# Mutating a nanobody against Na(+)-translocating NADH-quinone reductase subunit F

The starting design was a 117-residue nanobody set against a patch of strands and helix on Na(+)-translocating NADH-quinone reductase subunit F from Bacteroidota. The target sequence may represent just one domain. All structures and effects on binding described here were predicted by computer, not measured at the bench.

Target: MNIVGRELEADGFEFMAVNSKPKKNPQFMCLKEKKLHFIVVRNVVYPKNPRAYDTVFMKKMKENAEKFEARAYYAGVGLSNATDQKLPVSLNEDYVVDYDGLIEV

Starting nanobody: QVQLVESGGGLVQPGGSLRLSCAASRSLSDFAKVGWYRQAPGKERESVASHFGNGRIEYADSVKGRFTISRDNAKNTVYLQMNSLKPEDTAVYYCTTIDLDDGSGSWGQGTQVTVSS

Here is the predicted structure of the unmutated complex.
């Protein structure tokens, strides 16, 4: 369960599906207040802006969600090397997280 | 892709019952959600019943206690048992799925349910 998943659980979302497979979307399908929420998560490596999402893709996700009375969100998780931002990010090395919550699309 | 074929609709008197079936061309375990929507003439489409992959079941308030969603995994079939039918239940009923892998939704072609004396 990553940082986004922990936030969702803490905010009272009930997980209906969690998709960790590469290139599959959305990563989370959650229920809250009888409404389904589709959350697309992207890990974004510095210097790219984690709050800037693919608007064409997210529009398609939004249209799919609306057909099923669901809401669509983007969660951008910025990653950078903890020692030097110009160095690559590795799962086995220290890194810094830049995450500012869900963006409803 | 998935093919969804609904059956079991028809004409029934108020207070009557119908059982709708939806045959899926793939295993029901492939879906984060299977469910039923309905659309009455001149009205917006509304969710009726949903069966989620984690076992959660949800009903619209207007049908709770009267309708029951169930599934037969061996037959890749989803059912909607509709009891105590009322004229306001008249609609085209659609089987729906949400794919576990990509969140994509699919609809069947629908089956007409008419509740009339």
């Amino acid at each position: 369960m990553n940082i986004v998943g922990r936030e969702l659980e803490a905010d009272g979302f009930e997980f209906m599906a969690v998709n960790s497979k590469p290139k599959k979307n959305p990563q989370f399908m959650c229920l809250k207040e009888k409404k389904l929420h589709f959350i697309v998560v992207r890990n974004v490596v510095y210097p790219k802006n984690p709050r800037a999402y693919d608007t064409v893709f997210m529009k398609k996700m939004k249209e799919n969600a609306e057909k099923f009375e669901a809401r669509a969100y983007y969660a951008g998780v910025g990653l950078s090397n903890a020692t030097d931002q110009k160095l690559p990010v590795s799962l086995n090395e220290d890194y810094v997280v830049d995450y500012d919550g869900l963006i409803e699309v | 892709q998935v093919q969804l074929v609904e059956s079991g609709g028809g004409l029934v008197q108020p207070g009557g019952s119908l059982r709708l079936s939806c045959a899926a061309s793939r295993s029901l375990s492939d879906f984060a959600k299977v469910g039923w929507y309905r659309q009455a003439p001149g009205k917006e489409r509304e969710s009726v019943a949903s069966h989620f992959g984690n076992g959660r079941i949800e009903y619209a308030d207007s049908v709770k206690g009267r309708f029951t969603i169930s599934r037969d995994n061996a037959k890749n079939t989803v059912y909607l048992q509709m009891n105590s039918l009322k004229p306001e239940d008249t609609a085209v009923y659609y089987c729906t799925t949400i794919d576990l892998d990509d969140g994509s939704g699919s609809w069947g072609q629908g089956t007409q349910v008419t509740v009339s004396s």

Residues are numbered sequentially along each chain, without an antibody numbering scheme.

The nanobody's framework residues Y37 and W107, with T96 and I98 of CDR3, surrounded the target's helical F68. Further along CDR3, G103 and G105 made backbone hydrogen bonds to N64 on the same helix. CDR2 lay across the target's strands, with F52 against M16 and L36, and R56 in a salt bridge with E14. From CDR1, A32 touched the target's M29.

Each mutant was compared with the reference, meaning the best design up to that point. Mutations always refer to the nanobody.

## N54->G + G105->T

The predicted effect of this pair was negative. In CDR2, N54 had hydrogen-bonded to the backbone of the target's F15 and touched M16, while G105 had bonded to the target's N64. The mutant could not be placed reliably. Removing the asparagine side chain or adding a branched one beside the helix could each have been responsible.

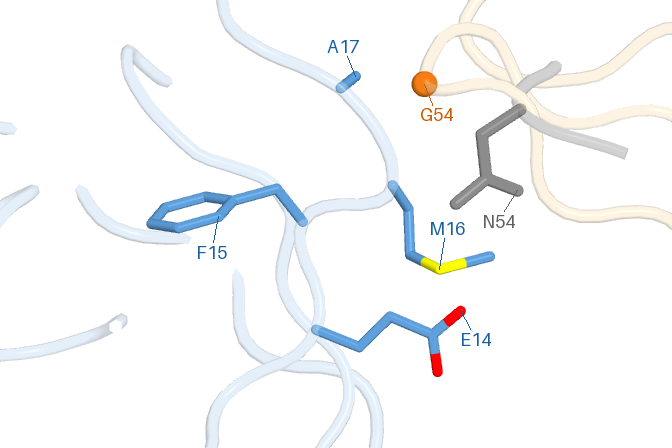
N54->G near the target's E14, F15, M16 and A17, with the old side chain gray, the new one orange and target residues blue. Here and below, any dashes link polar atoms that lie close in one sampled model; the text counts only contacts that most of the models share.

## I98->L + S104->V

These two CDR3 mutations had a negative predicted effect. I98 had nestled among the target's M29, F38 and F68, whereas S104 only grazed N64. No dependable binding mode emerged. Leucine is as hydrophobic as isoleucine but branches at a different carbon, so shape may matter here, although the valine could also be at fault.

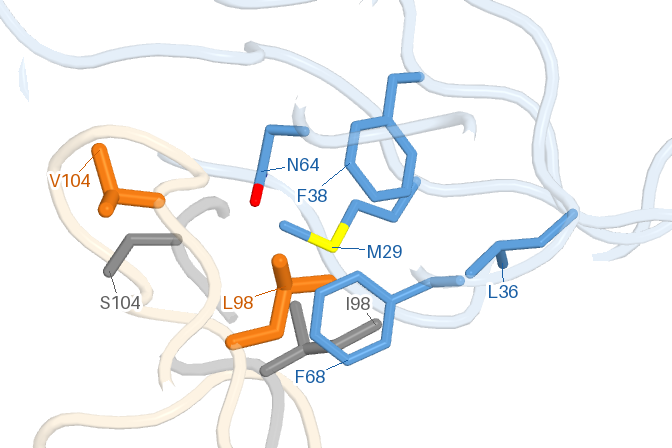
I98->L and S104->V with the target's M29, L36, F38, N64 and F68.

## F52->I + T97->Y

Here the predicted effect was negative. F52 had covered the target's M16 and L36 with a flat ring, and T97 in CDR3 had scarcely reached F68. The mutant's position was uncertain, leaving open whether the lost ring or the added tyrosine bulk mattered more.

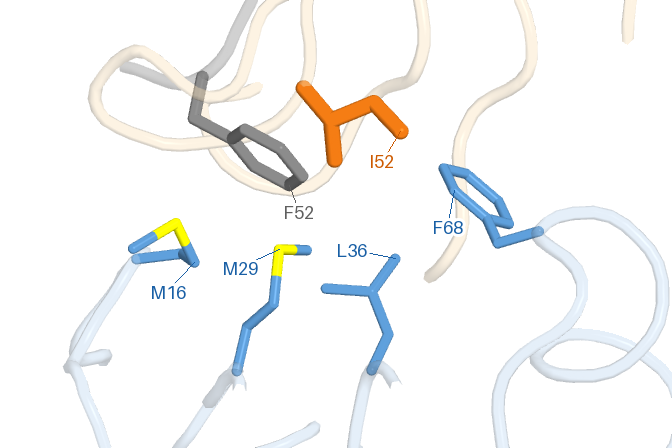
F52->I beside the target's M16, M29, L36 and F68.

## F52->M + N54->W

Changing both CDR2 positions gave a negative predicted effect. Flexible methionine replaced the ring lying on the target's M16 and L36, and bulky tryptophan replaced the amide bonded to its F15 backbone. No trustworthy complex resulted. The original residues may simply fit these strands better, but neither was changed alone.

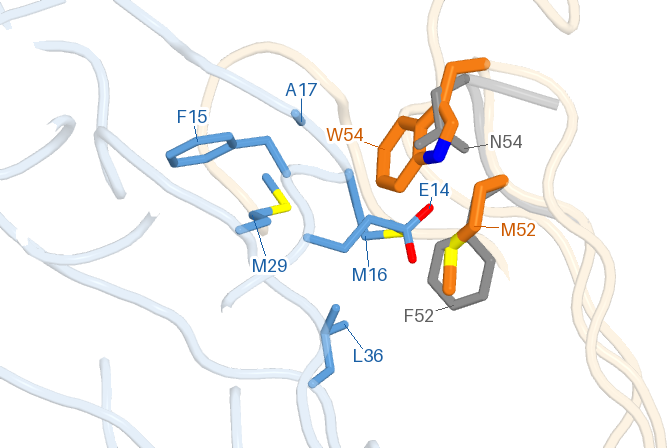
F52->M and N54->W with the target's E14, F15, M16, A17, M29 and L36.

## R56->E

The predicted effect was strongly positive, and this mutant became the reference. That is surprising, because the CDR2 salt bridge to the target's E14 gave way to two negative charges close together.

The surrounding contacts changed too. The nanobody's F52 left the target's M16 and gained K34, while A32 exchanged M29 for L36. The nanobody's K33 gained a hydrogen bond to the target's F68 backbone as Y37 lost one. Perhaps breaking the salt bridge let the nanobody settle into a better overall fit.

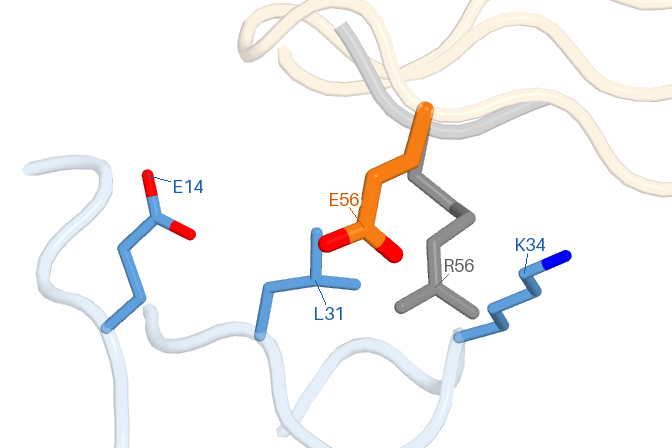
R56->E near the target's E14, L31 and K34.

## D102->S + S104->T

This CDR3 pair had a positive predicted effect and was carried forward with E56. Position 102 still only brushed the target's N25 and P26, losing a faint contact with M29, and position 104 stayed at the edge of N64.

Elsewhere, the nanobody's A32 gained contacts with the target's M16 and M29, while D101 lost a salt bridge to the target's K24. The benefit may have been indirect, through closer hydrophobic contact at CDR1, and cannot be assigned to either mutation alone.

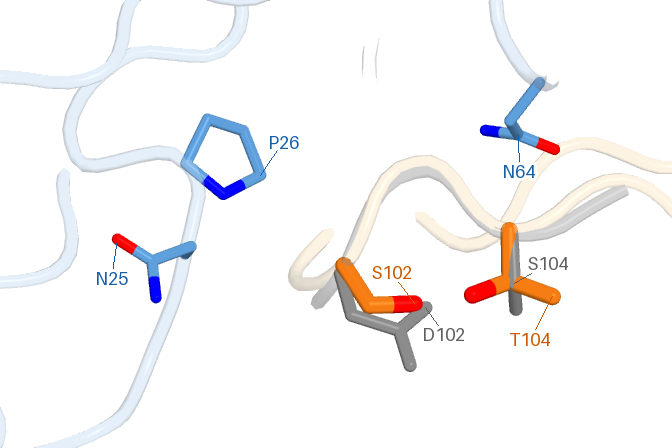
D102->S and S104->T beside the target's N25, P26 and N64.

## A32->P + G103->F

Together these produced a large negative predicted effect. A32 had been tucked against the target's M16, M29 and L36, and G103 had bonded to N64 through its backbone. The mutant found no convincing placement. Proline restricts a backbone and replacing glycine removes flexibility, so either loop could have been distorted.

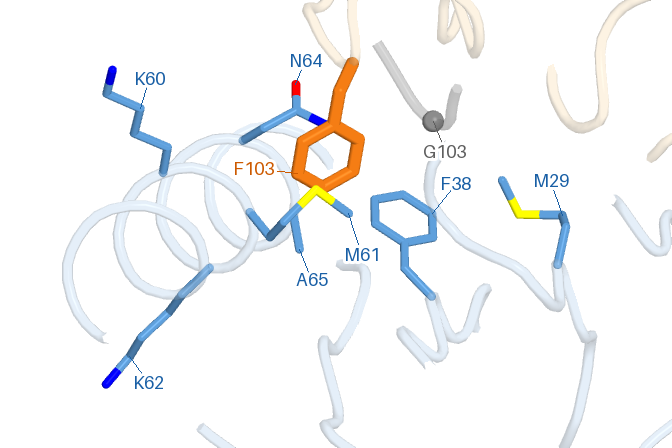
G103->F with the target's M29, F38, M61, N64 and neighboring helix residues.

## G103->F

On its own, the phenylalanine had a negative predicted effect. It kept the backbone bond to the target's N64 and added contacts with Q27, F28, M29, F38 and M61. However, the nanobody shifted, and A32 lost the target's M16 and L36, even as F52 gained M16 and M29.

The ring apparently found room at a cost to the wider fit. The steeper drop in the previous mutant suggests that proline at 32 added its own penalty.

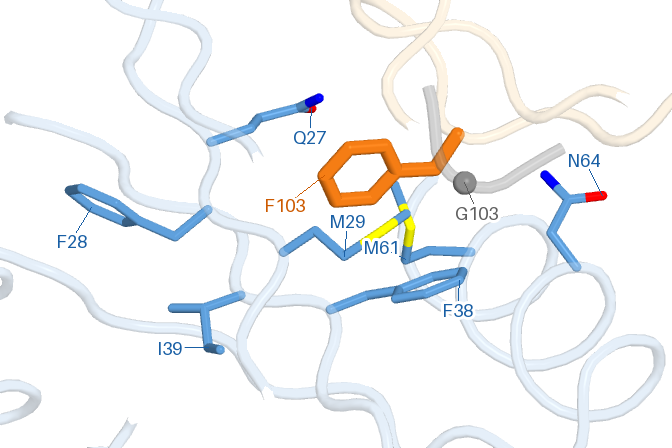
G103->F among the target's Q27, F28, M29, F38, I39, M61 and N64.

## G105->I

The predicted effect was strongly negative. G105 had held the CDR3 backbone within hydrogen-bonding distance of the target's N64, and with isoleucine there the complex could not be modelled with confidence. This single mutation suggests there is little room for a side chain so near the helix, in keeping with the earlier threonine mutant.

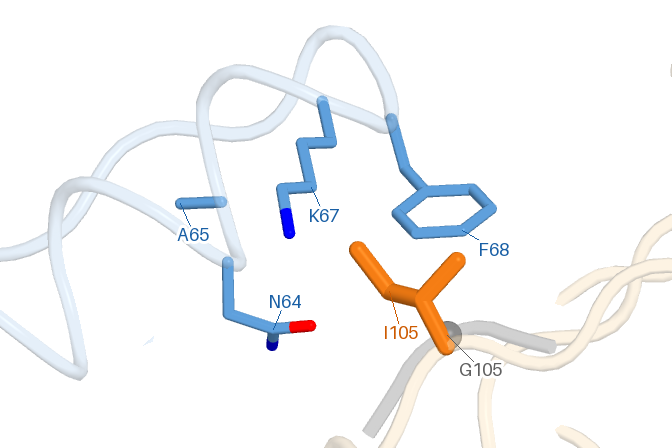
G105->I beside the target's N64, A65, K67 and F68.

## D99->S + S102->D

Moving an aspartate along CDR3 in this way had a negative predicted effect. Position 99 skimmed the target's M29 before and after, and position 102 regained only a faint touch there. The losses lay elsewhere: A32 came away from the target's M16 and M29, and L100 from A17. These peripheral residues may influence how their neighbors sit.

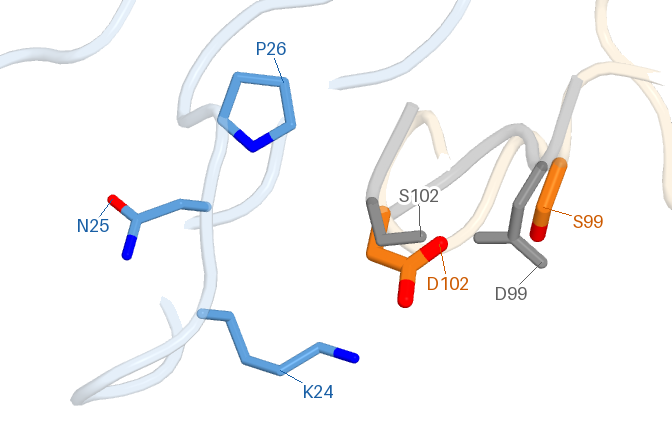
D99->S and S102->D with the target's K24, N25 and P26.

## D99->E + G103->H

A strongly negative predicted effect followed. Glutamate kept the charge of D99, which had hardly touched the target's M29, while histidine put a ring on the glycine bonded to N64. No reliable arrangement was found. Crowding at 103 would agree with the phenylalanine result, but the longer acid may have contributed.

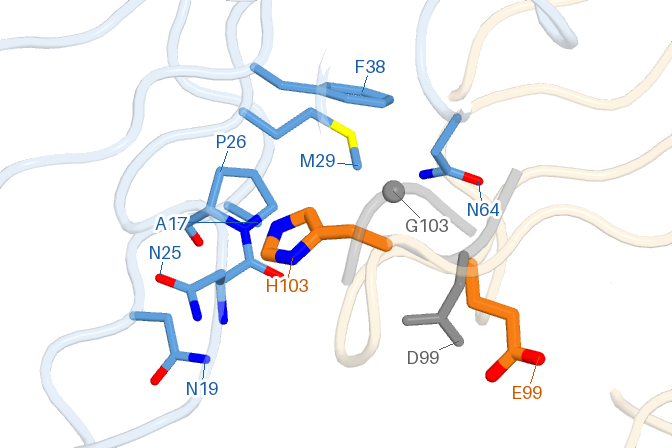
D99->E and G103->H with the target's A17, N19, N25, P26, M29, F38 and N64.

## I98->Q + L100->R

The predicted effect was negative and large. In the reference, I98 lay against the target's L36, F38 and F68, and L100 against M16 and A17. The mutant had no well-defined position. An amide and a positive charge are costly to bury against such nonpolar surfaces, which is a likely explanation, though their shares are unknown.

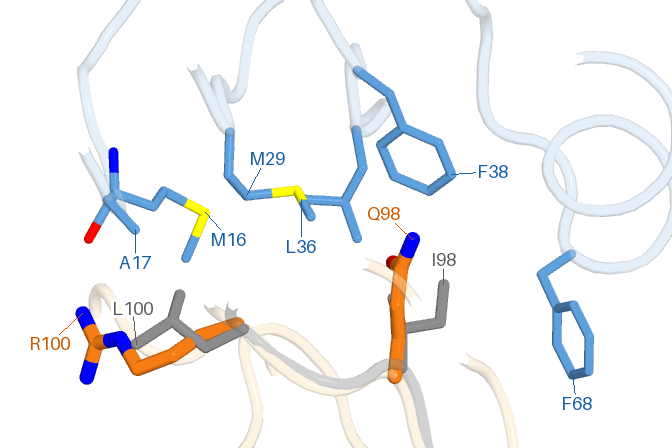
I98->Q and L100->R with the target's M16, A17, M29, L36, F38 and F68.

## E56->R

Restoring arginine had a strongly negative predicted effect. The salt bridge to the target's E14 returned, along with a contact to M16. F52 also regained the target's M16, and N54 its bond to the F15 backbone, but A32 lost M16 and L36.

Both directions of this swap therefore favored glutamate. An attractive charge pair can apparently come with a poorer arrangement of the whole interface.

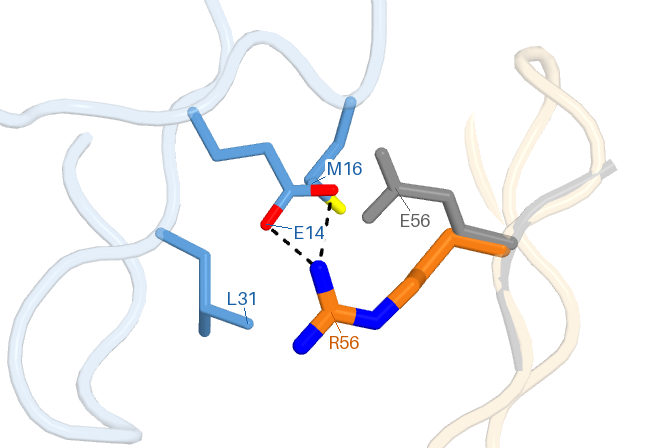
E56->R near the target's E14, M16 and L31.

## A32->I + G105->A

For this pair, the predicted effect was strongly negative. Both mutations enlarged small residues at close contacts, A32 against the target's M16, M29 and L36, and G105 at N64. The nanobody's placement became unreliable. Crowding is plausible at either site, so this does not establish that alanine alone is too big at 105.

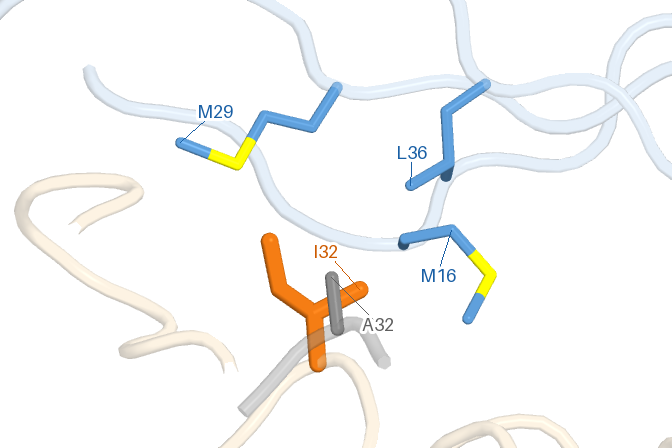
A32->I beside the target's M16, M29 and L36.

## D99->S

Taken alone, this mutation gave a negative predicted effect. Serine, like aspartate, made only glancing contact with the target's M29, yet A32 again lost M16 and M29. D99->S was thus enough to reproduce much of the contact loss seen when it was paired with S102->D. The aspartate may support the loop's shape, but its own target contacts do not explain the result.

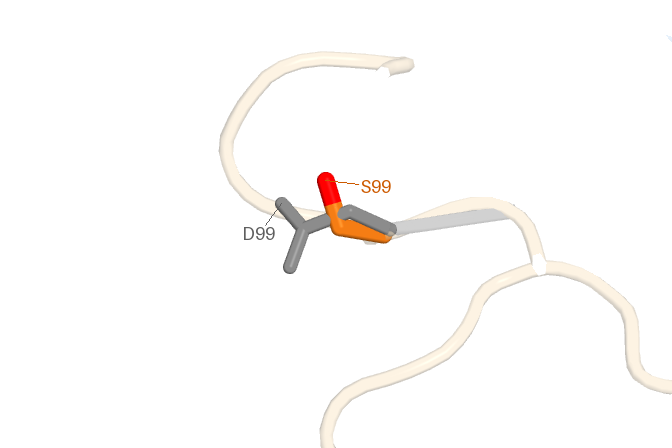
D99->S, with no target residue close enough to be drawn.

## T96->S + T104->R

The predicted effect was positive, making this CDR3 mutant the reference. S96 lay against the target's F68 as threonine had, despite having one methyl group fewer, and R104 still only grazed N64. The nanobody's K33 lost a contact with the target's L36. These contacts do not account for the gain or show which mutation produced it.

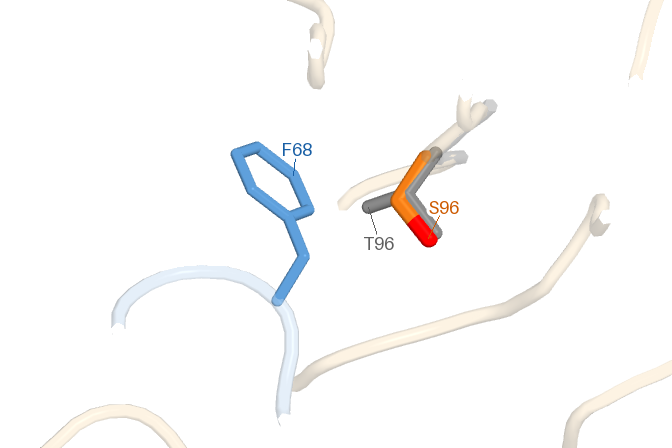
T96->S next to the target's F68.

## R104->D

Reversing this charge had an essentially neutral predicted effect, and the reference kept R104. Both side chains were at the fringe of the target's N64. The previous gain therefore probably did not depend on a positive charge at 104.

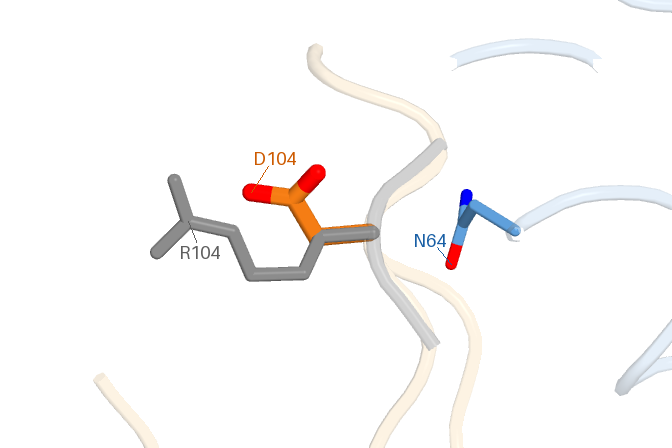
R104->D near the target's N64.

## The final design and what the target favors

The best design overall carried R56->E + T96->S + D102->S + S104->R, the last by way of threonine. Its predicted binding was far better than that of the start, with moderate confidence in the modelled interface.

Final nanobody: QVQLVESGGGLVQPGGSLRLSCAASRSLSDFAKVGWYRQAPGKERESVASHFGNGEIEYADSVKGRFTISRDNAKNTVYLQMNSLKPEDTAVYYCSTIDLDSGRGSWGQGTQVTVSS

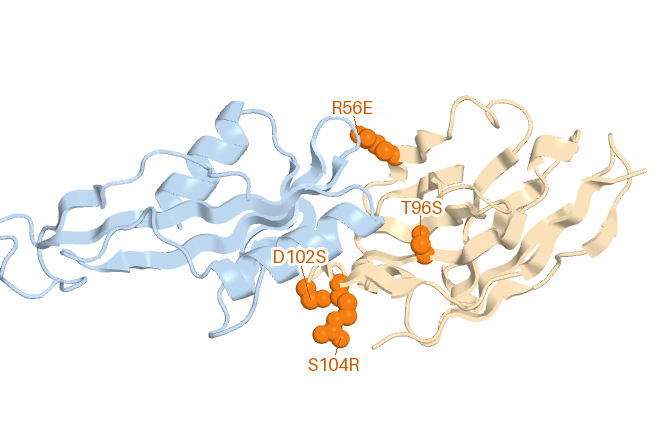
The final complex, with the target pale blue, the nanobody pale orange and side chains that differ from the start as orange spheres.

The predictions favor a binder that encloses the target's F68 and covers the hydrophobic strands beside it. Aromatic Y37 and W107, small S96 and branched I98 surrounded F68, while K33 and Y37 hydrogen-bonded to its backbone. On the target's strands, I98 reached L36 and F38, L100 covered M16 and A17, and F52 lay on L31 and L36. Nonpolar side chains appear to suit these three positions, though they were only changed in pairs.

Small residues were favored where the chains came closest. Alanine at 32 fitted against the target's M16, M29 and L36, and several less favorable mutants lost part of that contact. Glycines at 103 and 105 kept the backbone bonded to the target's N64. Aspartate was preferred to serine at 99, while 104 accepted either charge.

The predictions argue against bulk at the two glycines, proline at 32 and polar replacements for I98 and L100 together. Above all, they favor glutamate over arginine at 56, even though arginine offers a salt bridge to the target's E14.